The surface that this nanobody covered was mostly helical, with aliphatic side chains and tyrosines lying among arginines and other polar residues, and with a few loop residues extending it. It belonged to the UPF0291 protein SAMN05660242_1975 from Bacillota.

Target sequence: MITKEMIDRINFLYHKSKKDGLTEDEKLEQASLRKEYVKEIRNRVKEQLDNIEYVDEHECSDECCHHHNS

Starting nanobody: QVKLQQSGGGLVQPGGSLRLSCAASESIDNSYPGGWYRQAPGNQRELVATIAMDIYIEYADSVKGRFTISRDNAKNTVYLQMNNLEPGDTAVYYCNLNNLLSTSSEGNYWGQGTQVTVSS

Predicted starting complex, target first:
Amino acid sequence: MITKEMIDRINFLYHKSKKDGLTEDEKLEQASLRKEYVKEIRNRVKEQLDNIEYVDEHECSDECCHHHNS
Amino acid sequence: QVKLQQSGGGLVQPGGSLRLSCAASESIDNSYPGGWYRQAPGNQRELVATIAMDIYIEYADSVKGRFTISRDNAKNTVYLQMNNLEPGDTAVYYCNLNNLLSTSSEGNYWGQGTQVTVSS
């Protein structure tokens, strides 16, 4: 469950860490937000791979298979 | 609706390099992690690389050190630089964008596929 506010906060903390550094509370927040962000990305990758593996019927449509036999 | 147009690919000898591009028809931002997948004949599709801005990058073990994923948000484009190509890299490569703010089915976009062939 990723919200726009979470993404905006992740970006803010990233840029702040490069410019000014983070407080200890901000480091903990960054780690927590990044953990949720990465978890969602990995879930999406898993879904992409699971959904595609099940195309196992013959791929030959009427356009590609049978126009050369006559 | 986001359309993805792939370019690059082709036939290359082992040890060669190719750069794949995937241009989005609309602005993409941090809510769109990008990825490259590949599928060789007789095999299941596999992840090659994923990128979420400059924050998160992951590669399949088989391509680490040889492939580099990147993106240019100003051009709405995701790239895959493939160096030191091997015959085992031969596959159709697909780019993907998936909007994290949508369901995976509604915000999921694929490119048309690009053949990469590595043969001597």
């Amino acid at each position: 469950m990723i919200t726009k506010e979470m993404i905006d906060r992740i970006n803010f903390l990233y840029h702040k860490s490069k410019k000014d550094g983070l407080t200890e509370d901000e480091k903990l927040e960054q780690a927590s937000l990044r953990k949720e962000y990465v978890k969602e990305i990995r879930n999406r990758v898993k879904e992409q791979l699971d959904n595609i593996e099940y195309v196992d019927e013959h791929e030959c449509s009427d356009e590609c298979c049978h126009h050369h036999n006559s | 609706q986001v359309k993805l147009q792939q370019s690059g690919g082709g036939l290359v000898q082992p040890g060669g390099s190719l750069r794949l591009s995937c241009a989005a028809s609309e602005s993409i931002d941090n809510s769109y992690p990008g990825g490259w997948y590949r599928q060789a004949p007789g095999n299941q599709r596999e992840l090659v690389a994923t990128i979420a801005m400059d924050i998160y990058i992951e590669y399949a073990d088989s391509v680490k050190g040889r492939f580099t994923i990147s993106r240019d948000n100003a051009k709405n484009t995701v790239y895959l630089q493939m160096n030191n190509l091997e015959p085992g890299d031969t596959a159709v490569y697909y780019c993907n964008l998936n909007n994290l703010l949508s369901t995976s089915s509604e915000g999921n976009y694929w490119g048309q596929g690009t053949q990469v062939t590595v043969s001597s």

All structures and outcomes here were computed, and none was confirmed by experiment. Residues are numbered sequentially along each chain, without an antibody scheme, and belong to the binder unless assigned to the target.

At the start, CDR2 lay against target R34, Y37, V38, I41 and R42. CDR3 reached from the target's N-terminus to its R44 and Q48, while framework residues covered target V45, Q48, L49 and I52. Each mutant was made from, and compared with, the best design so far, called the incumbent.

## Mutant 1: positions 33 and 98

With P33→L in CDR1 and N98→L in CDR3, predicted affinity rose above that of the starting design. L33 rested on target I41, as the proline had. L98 gave up the asparagine's hydrogen bond to target R44 but still lay against it. Added nonpolar surface may have suited both sites, although neither mutation was tested alone. The double mutant became the incumbent.

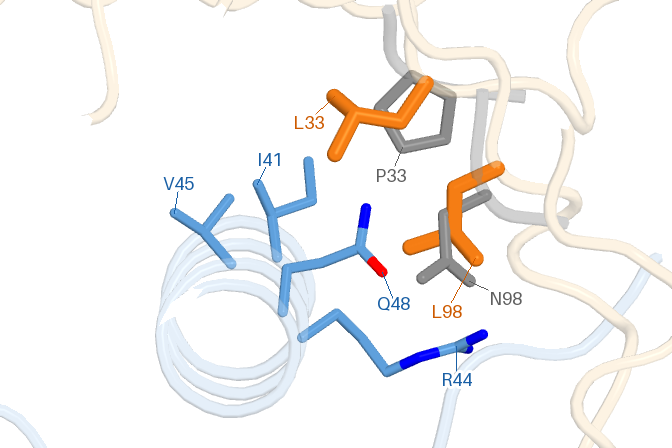
P33→L and N98→L beside target I41, R44, V45 and Q48, with old side chains gray, new ones orange and target residues blue. In every panel, a dashed line is a polar contact in that particular model; the text counts only contacts that most of the models share.

## Mutant 2: positions 56 and 98

Y56→D in CDR2, together with L98→S, weakened predicted affinity. The tyrosine had touched target R34, Y37 and V38, whereas the aspartate found no stable partner. S98 hydrogen-bonded to target R44 and Q48. These polar bonds apparently could not repay the packing lost across the two sites, and the pair was discarded.

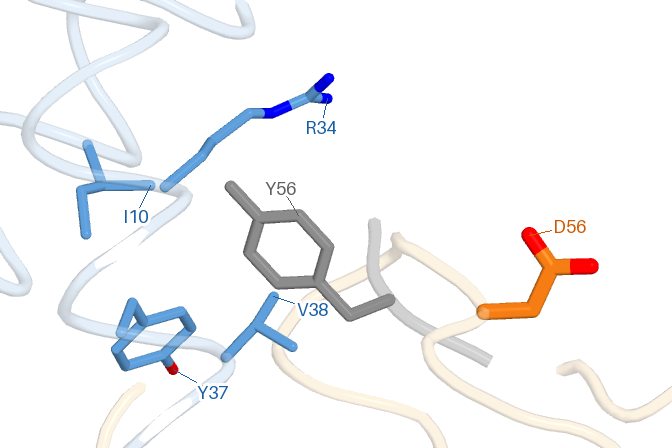
Y56→D with target I10, R34, Y37 and V38.

## Mutant 3: positions 58 and 99

The combination of E58→Y in CDR2 and N99→F in CDR3 was computed to be roughly equivalent to the incumbent. Position 58 lost its salt bridge to target R42, while F99 made a backbone hydrogen bond with target R44. Either the changes offset each other or neither mattered much. Neither was kept.

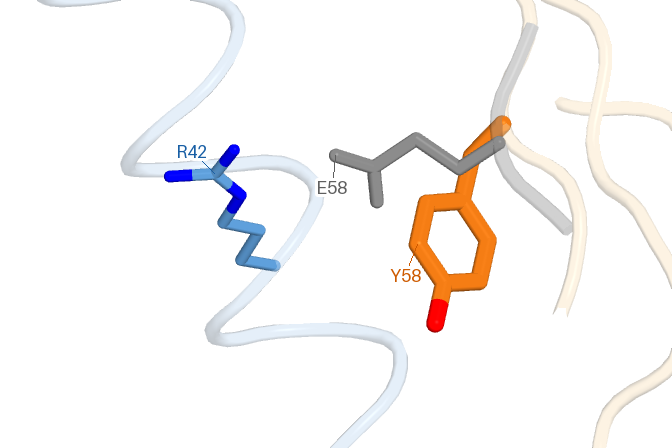
E58→Y beside target R42.

## Mutant 4: position 33

In the modelled complex, L33→Y was a strongly affinity-reducing change. The tyrosine touched target I41 and extended to target V45, but framework L47 lost its own contact with that valine, and E58 lost its salt bridge. The ring may have been too bulky to fit without disturbing its neighbours. Leucine stayed.

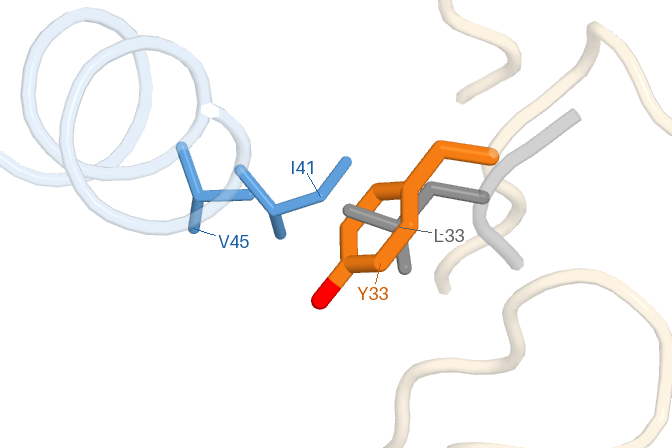
L33→Y with target I41 and V45.

## Mutant 5: position 30

After N30→D in CDR1, predicted affinity remained near the incumbent's. The asparagine had only grazed target I7, N11 and Y37. Aspartate formed a hydrogen bond to target N11, but such a bond may earn little where water competes for both partners. The mutation was not adopted.

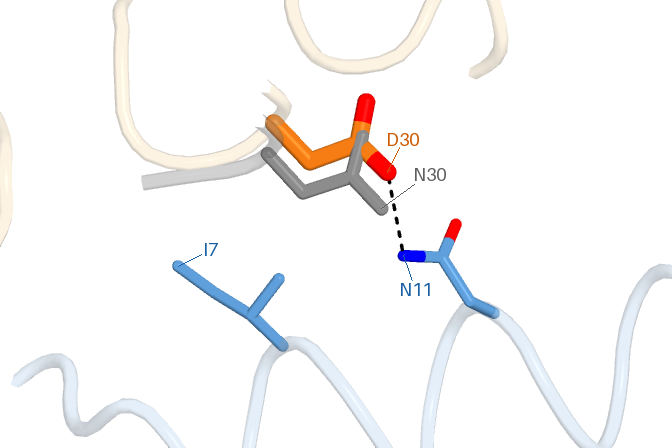
N30→D near target I7 and N11.

## Mutant 6: position 55

I55→M in CDR2 was evaluated for its effect on binding, and the prediction was neutral. Methionine kept the contact with target Y14 and also reached target I10. Meanwhile, neighbouring Y56 exchanged its contacts with target R34 and Y37 for one with target I41, so packing seemed merely redistributed. Isoleucine remained.

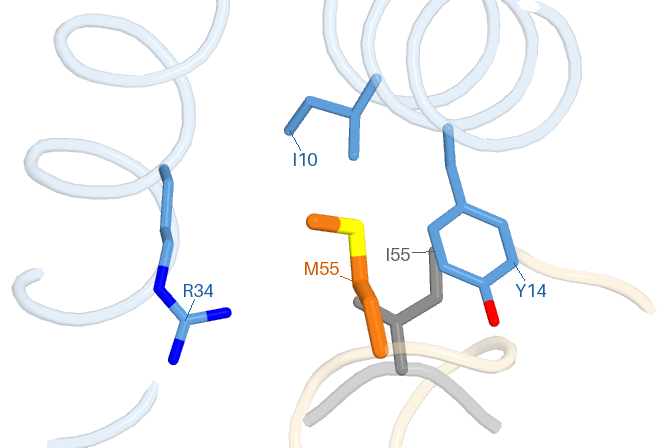
I55→M with target I10, Y14 and R34.

## Mutant 7: position 108

Following N108→S in CDR3, predicted affinity increased over the incumbent's. Both side chains hydrogen-bonded to target Q48. Elsewhere, framework R45 gained contact with target L49, and Y56 lost its hydrogen bond to target R34. The shorter serine may have let the framework settle more closely, though the contacts did not establish a cause. S108 was carried forward.

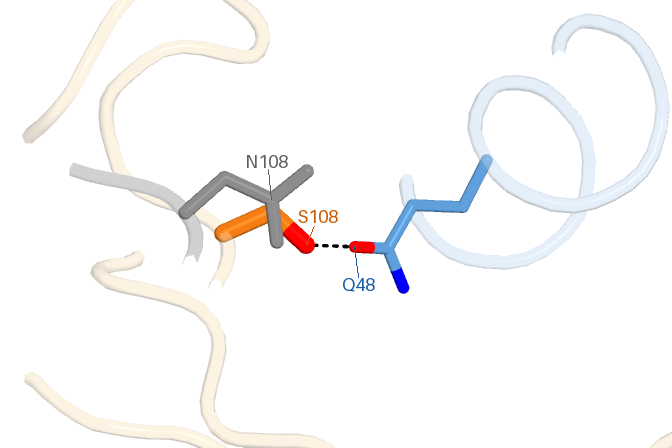
N108→S beside target Q48.

## Mutant 8: positions 52 and 104

A52→M in CDR2 and S104→E in CDR3 left expected affinity essentially as it was. Alanine had touched target Y37, and methionine added target I10 and I41, but M53 and L100 both lost hold of that tyrosine. Position 104 only brushed target R44 before and after. The methionine may have taken over surface that its neighbours already covered. The incumbent stood.

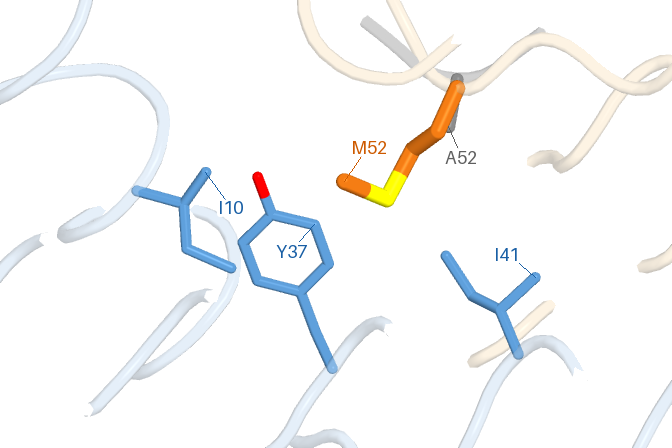
A52→M with target I10, Y37 and I41.

## Mutant 9: position 56

Against the incumbent, Y56→F was predicted to bind better. The tyrosine had lain on target Y37, V38 and I41, whereas phenylalanine sat among target I10, R34, Y37 and V38. Removing the hydroxyl probably let the ring settle into this largely nonpolar site without a polar group to satisfy. This mutant became the incumbent.

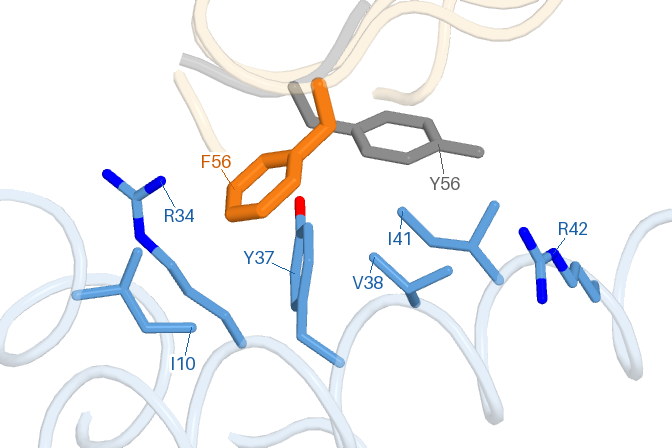
Y56→F among target I10, R34, Y37, V38, I41 and R42.

## Mutant 10: position 98

For the modelled complex, L98→P was an affinity-reducing mutation. Leucine had touched target R44 and Q48, but proline reached only the glutamine, and L100 slipped off target I41. Proline's short reach and constrained backbone may have altered how CDR3 met the helix. It was rejected.

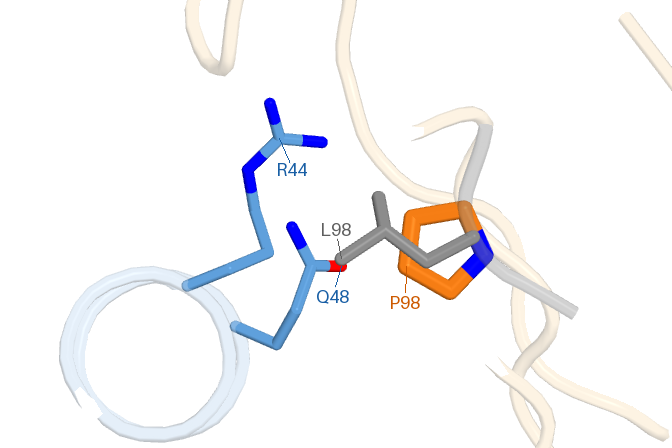
L98→P with target R44 and Q48.

## Mutant 11: position 56

With F56→L, predicted affinity fell far below the incumbent's. Leucine retained contact with target Y37 but lost target I10, R34 and V38. Hydrophobicity alone therefore seemed insufficient at a site that a broad, flat ring could span. Phenylalanine was retained.

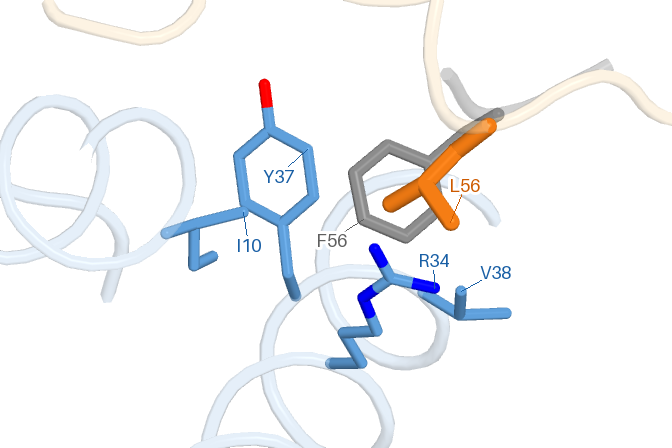
F56→L with target I10, R34, Y37 and V38.

## Mutant 12: position 101

When L101→Y in CDR3 was assessed for binding, the prediction was strongly unfavorable. Both residues lay against target I2, T3, K4 and I7, so the contacts did not explain the loss. A larger, more polar side chain may simply have fitted the same patch less well. Leucine stayed.

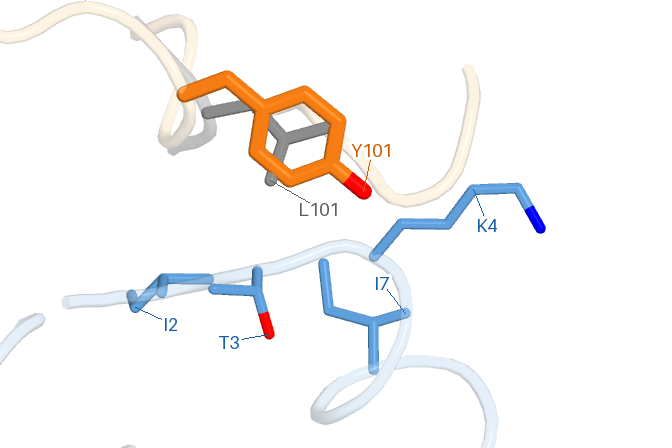
L101→Y beside target I2, T3, K4 and I7.

## Mutant 13: position 100

Following L100→R in CDR3, computed affinity decreased sharply. Arginine still touched target I2, Y37 and I41 and added a hydrogen bond to the tyrosine. However, positions 99 and 100 both lost their backbone hydrogen bonds with target R44. Placing a charge in a nonpolar site near another arginine was plausibly costly, and the mutation was dropped.

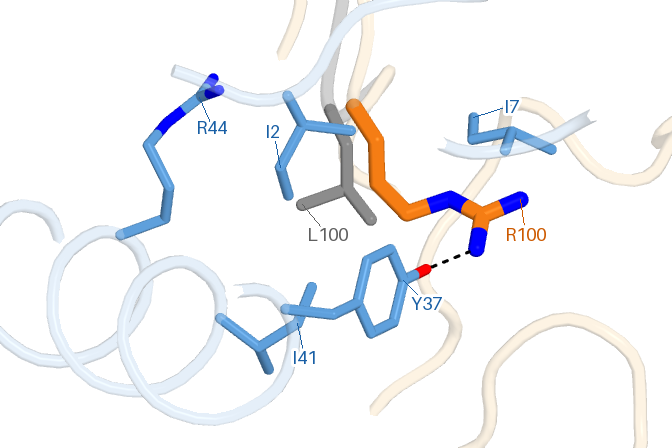
L100→R among target I2, I7, Y37, I41 and R44.

## Mutant 14: position 55

I55→L made little difference to predicted affinity. Leucine rested on target Y14 just as isoleucine had. Taken with the earlier methionine, this suggested that the site tolerated several nonpolar shapes. The incumbent was unchanged.

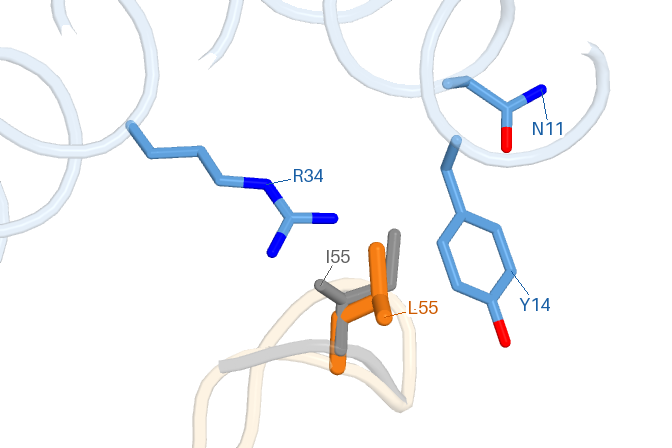
I55→L near target N11, Y14 and R34.

## Mutant 15: positions 56 and 98

Restoring two starting residues, through F56→Y and L98→N, gave a design predicted to bind far worse than the incumbent. Y56 hydrogen-bonded to target R42 and touched target V38 and I41, but left target I10, R34 and Y37. N98 traded packing against target R44 and Q48 for a hydrogen bond to the arginine. The loss agreed with the earlier preference for F56, although the share due to position 98 was not isolated. Neither reversion was kept.

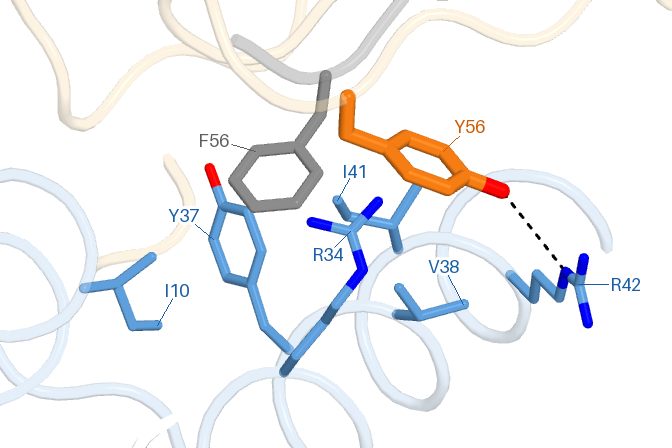
F56→Y among target I10, R34, Y37, V38, I41 and R42.

## Mutant 16: position 102

In the computed complex, S102→Q in CDR3 was an approximately affinity-neutral change. Both residues made a backbone hydrogen bond with target R44, which probably explained why the side chain mattered little. Serine remained.

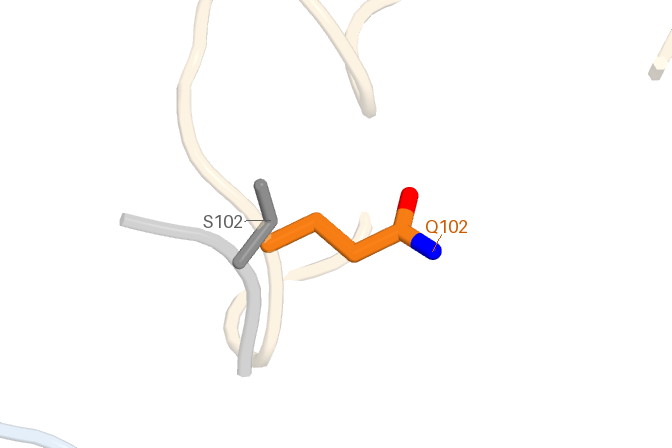
S102→Q, with no target residue near enough to be drawn.

## Mutant 17: position 100

After L100→F, expected affinity was greatly diminished. The ring kept leucine's contacts with target I2, Y37 and I41 and touched target R44, but the backbone hydrogen bond with that arginine disappeared. L101 also lost target I2. Both larger replacements at position 100 had thus broken the same bond, suggesting that size mattered even without a charge. Leucine was retained.

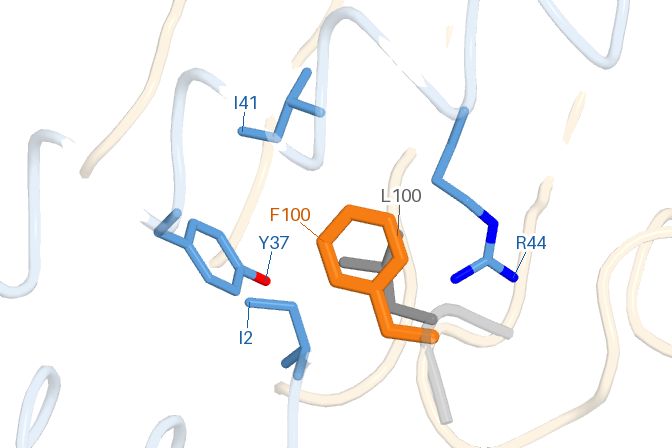
L100→F with target I2, Y37, I41 and R44.

## Mutant 18: position 98

L98→W was evaluated, and its predicted effect on binding was unfavorable. Tryptophan touched target R44 and Q48, as leucine had, but N99 lost its backbone hydrogen bond with target R44 and L101 lost target I2. The bulky indole may have displaced the adjoining loop. It was not adopted.

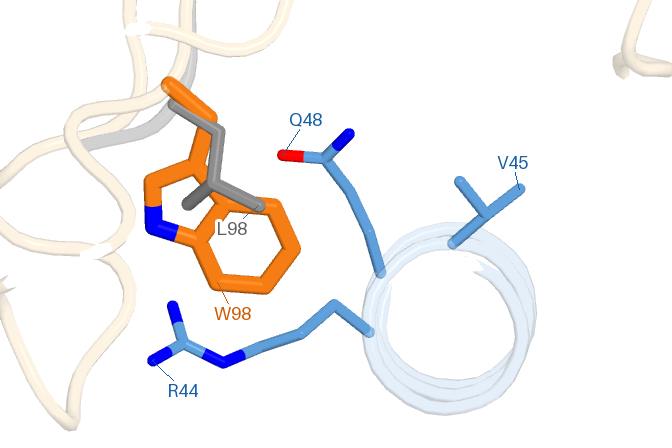
L98→W beside target R44, V45 and Q48.

## The resulting design

The best design overall was mutant 9, which carried P33→L, Y56→F, N98→L and N108→S. It was predicted to bind far better than the starting nanobody, and its interface was modelled with confidence.

Final sequence: QVKLQQSGGGLVQPGGSLRLSCAASESIDNSYLGGWYRQAPGNQRELVATIAMDIFIEYADSVKGRFTISRDNAKNTVYLQMNNLEPGDTAVYYCNLLNLLSTSSEGSYWGQGTQVTVSS

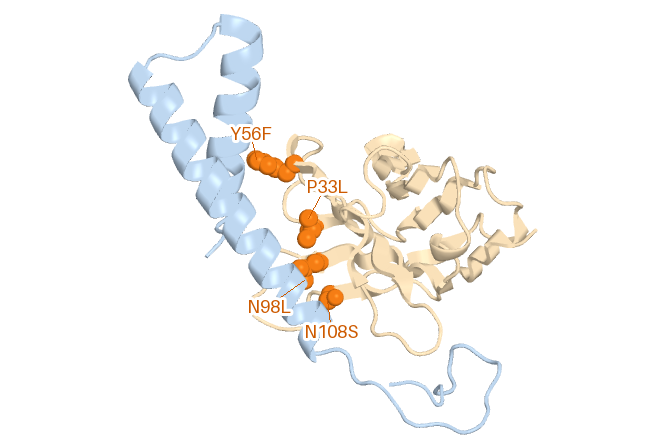
The whole final complex, with the target pale blue, the binder pale orange and side chains that differ from the start as orange spheres.

## What the target favored

The predictions favored closely fitted nonpolar side chains around target Y37, V38 and I41 and along the target's N-terminus. Phenylalanine served best at binder position 56, ahead of tyrosine and well ahead of leucine. Leucine was the best residue tried at position 33 against target I41, at 98 against target R44 and Q48, at 100 against target I2, Y37 and I41, and at 101 against target I2, T3, K4 and I7. Framework residues continued the cover over target V45, L49 and I52.

The favored design also kept backbone hydrogen bonds from positions 99, 100 and 102 to target R44, and a small serine at 108 bonded to target Q48. Positions 30, 55 and 102 tolerated the replacements tried, without benefit.

The predictions argued against aromatic bulk at positions 33, 98, 100 and 101, proline at 98, arginine at 100, and loss of the ring at 56. They gave no support to trading well-fitted nonpolar packing for additional side-chain hydrogen bonds.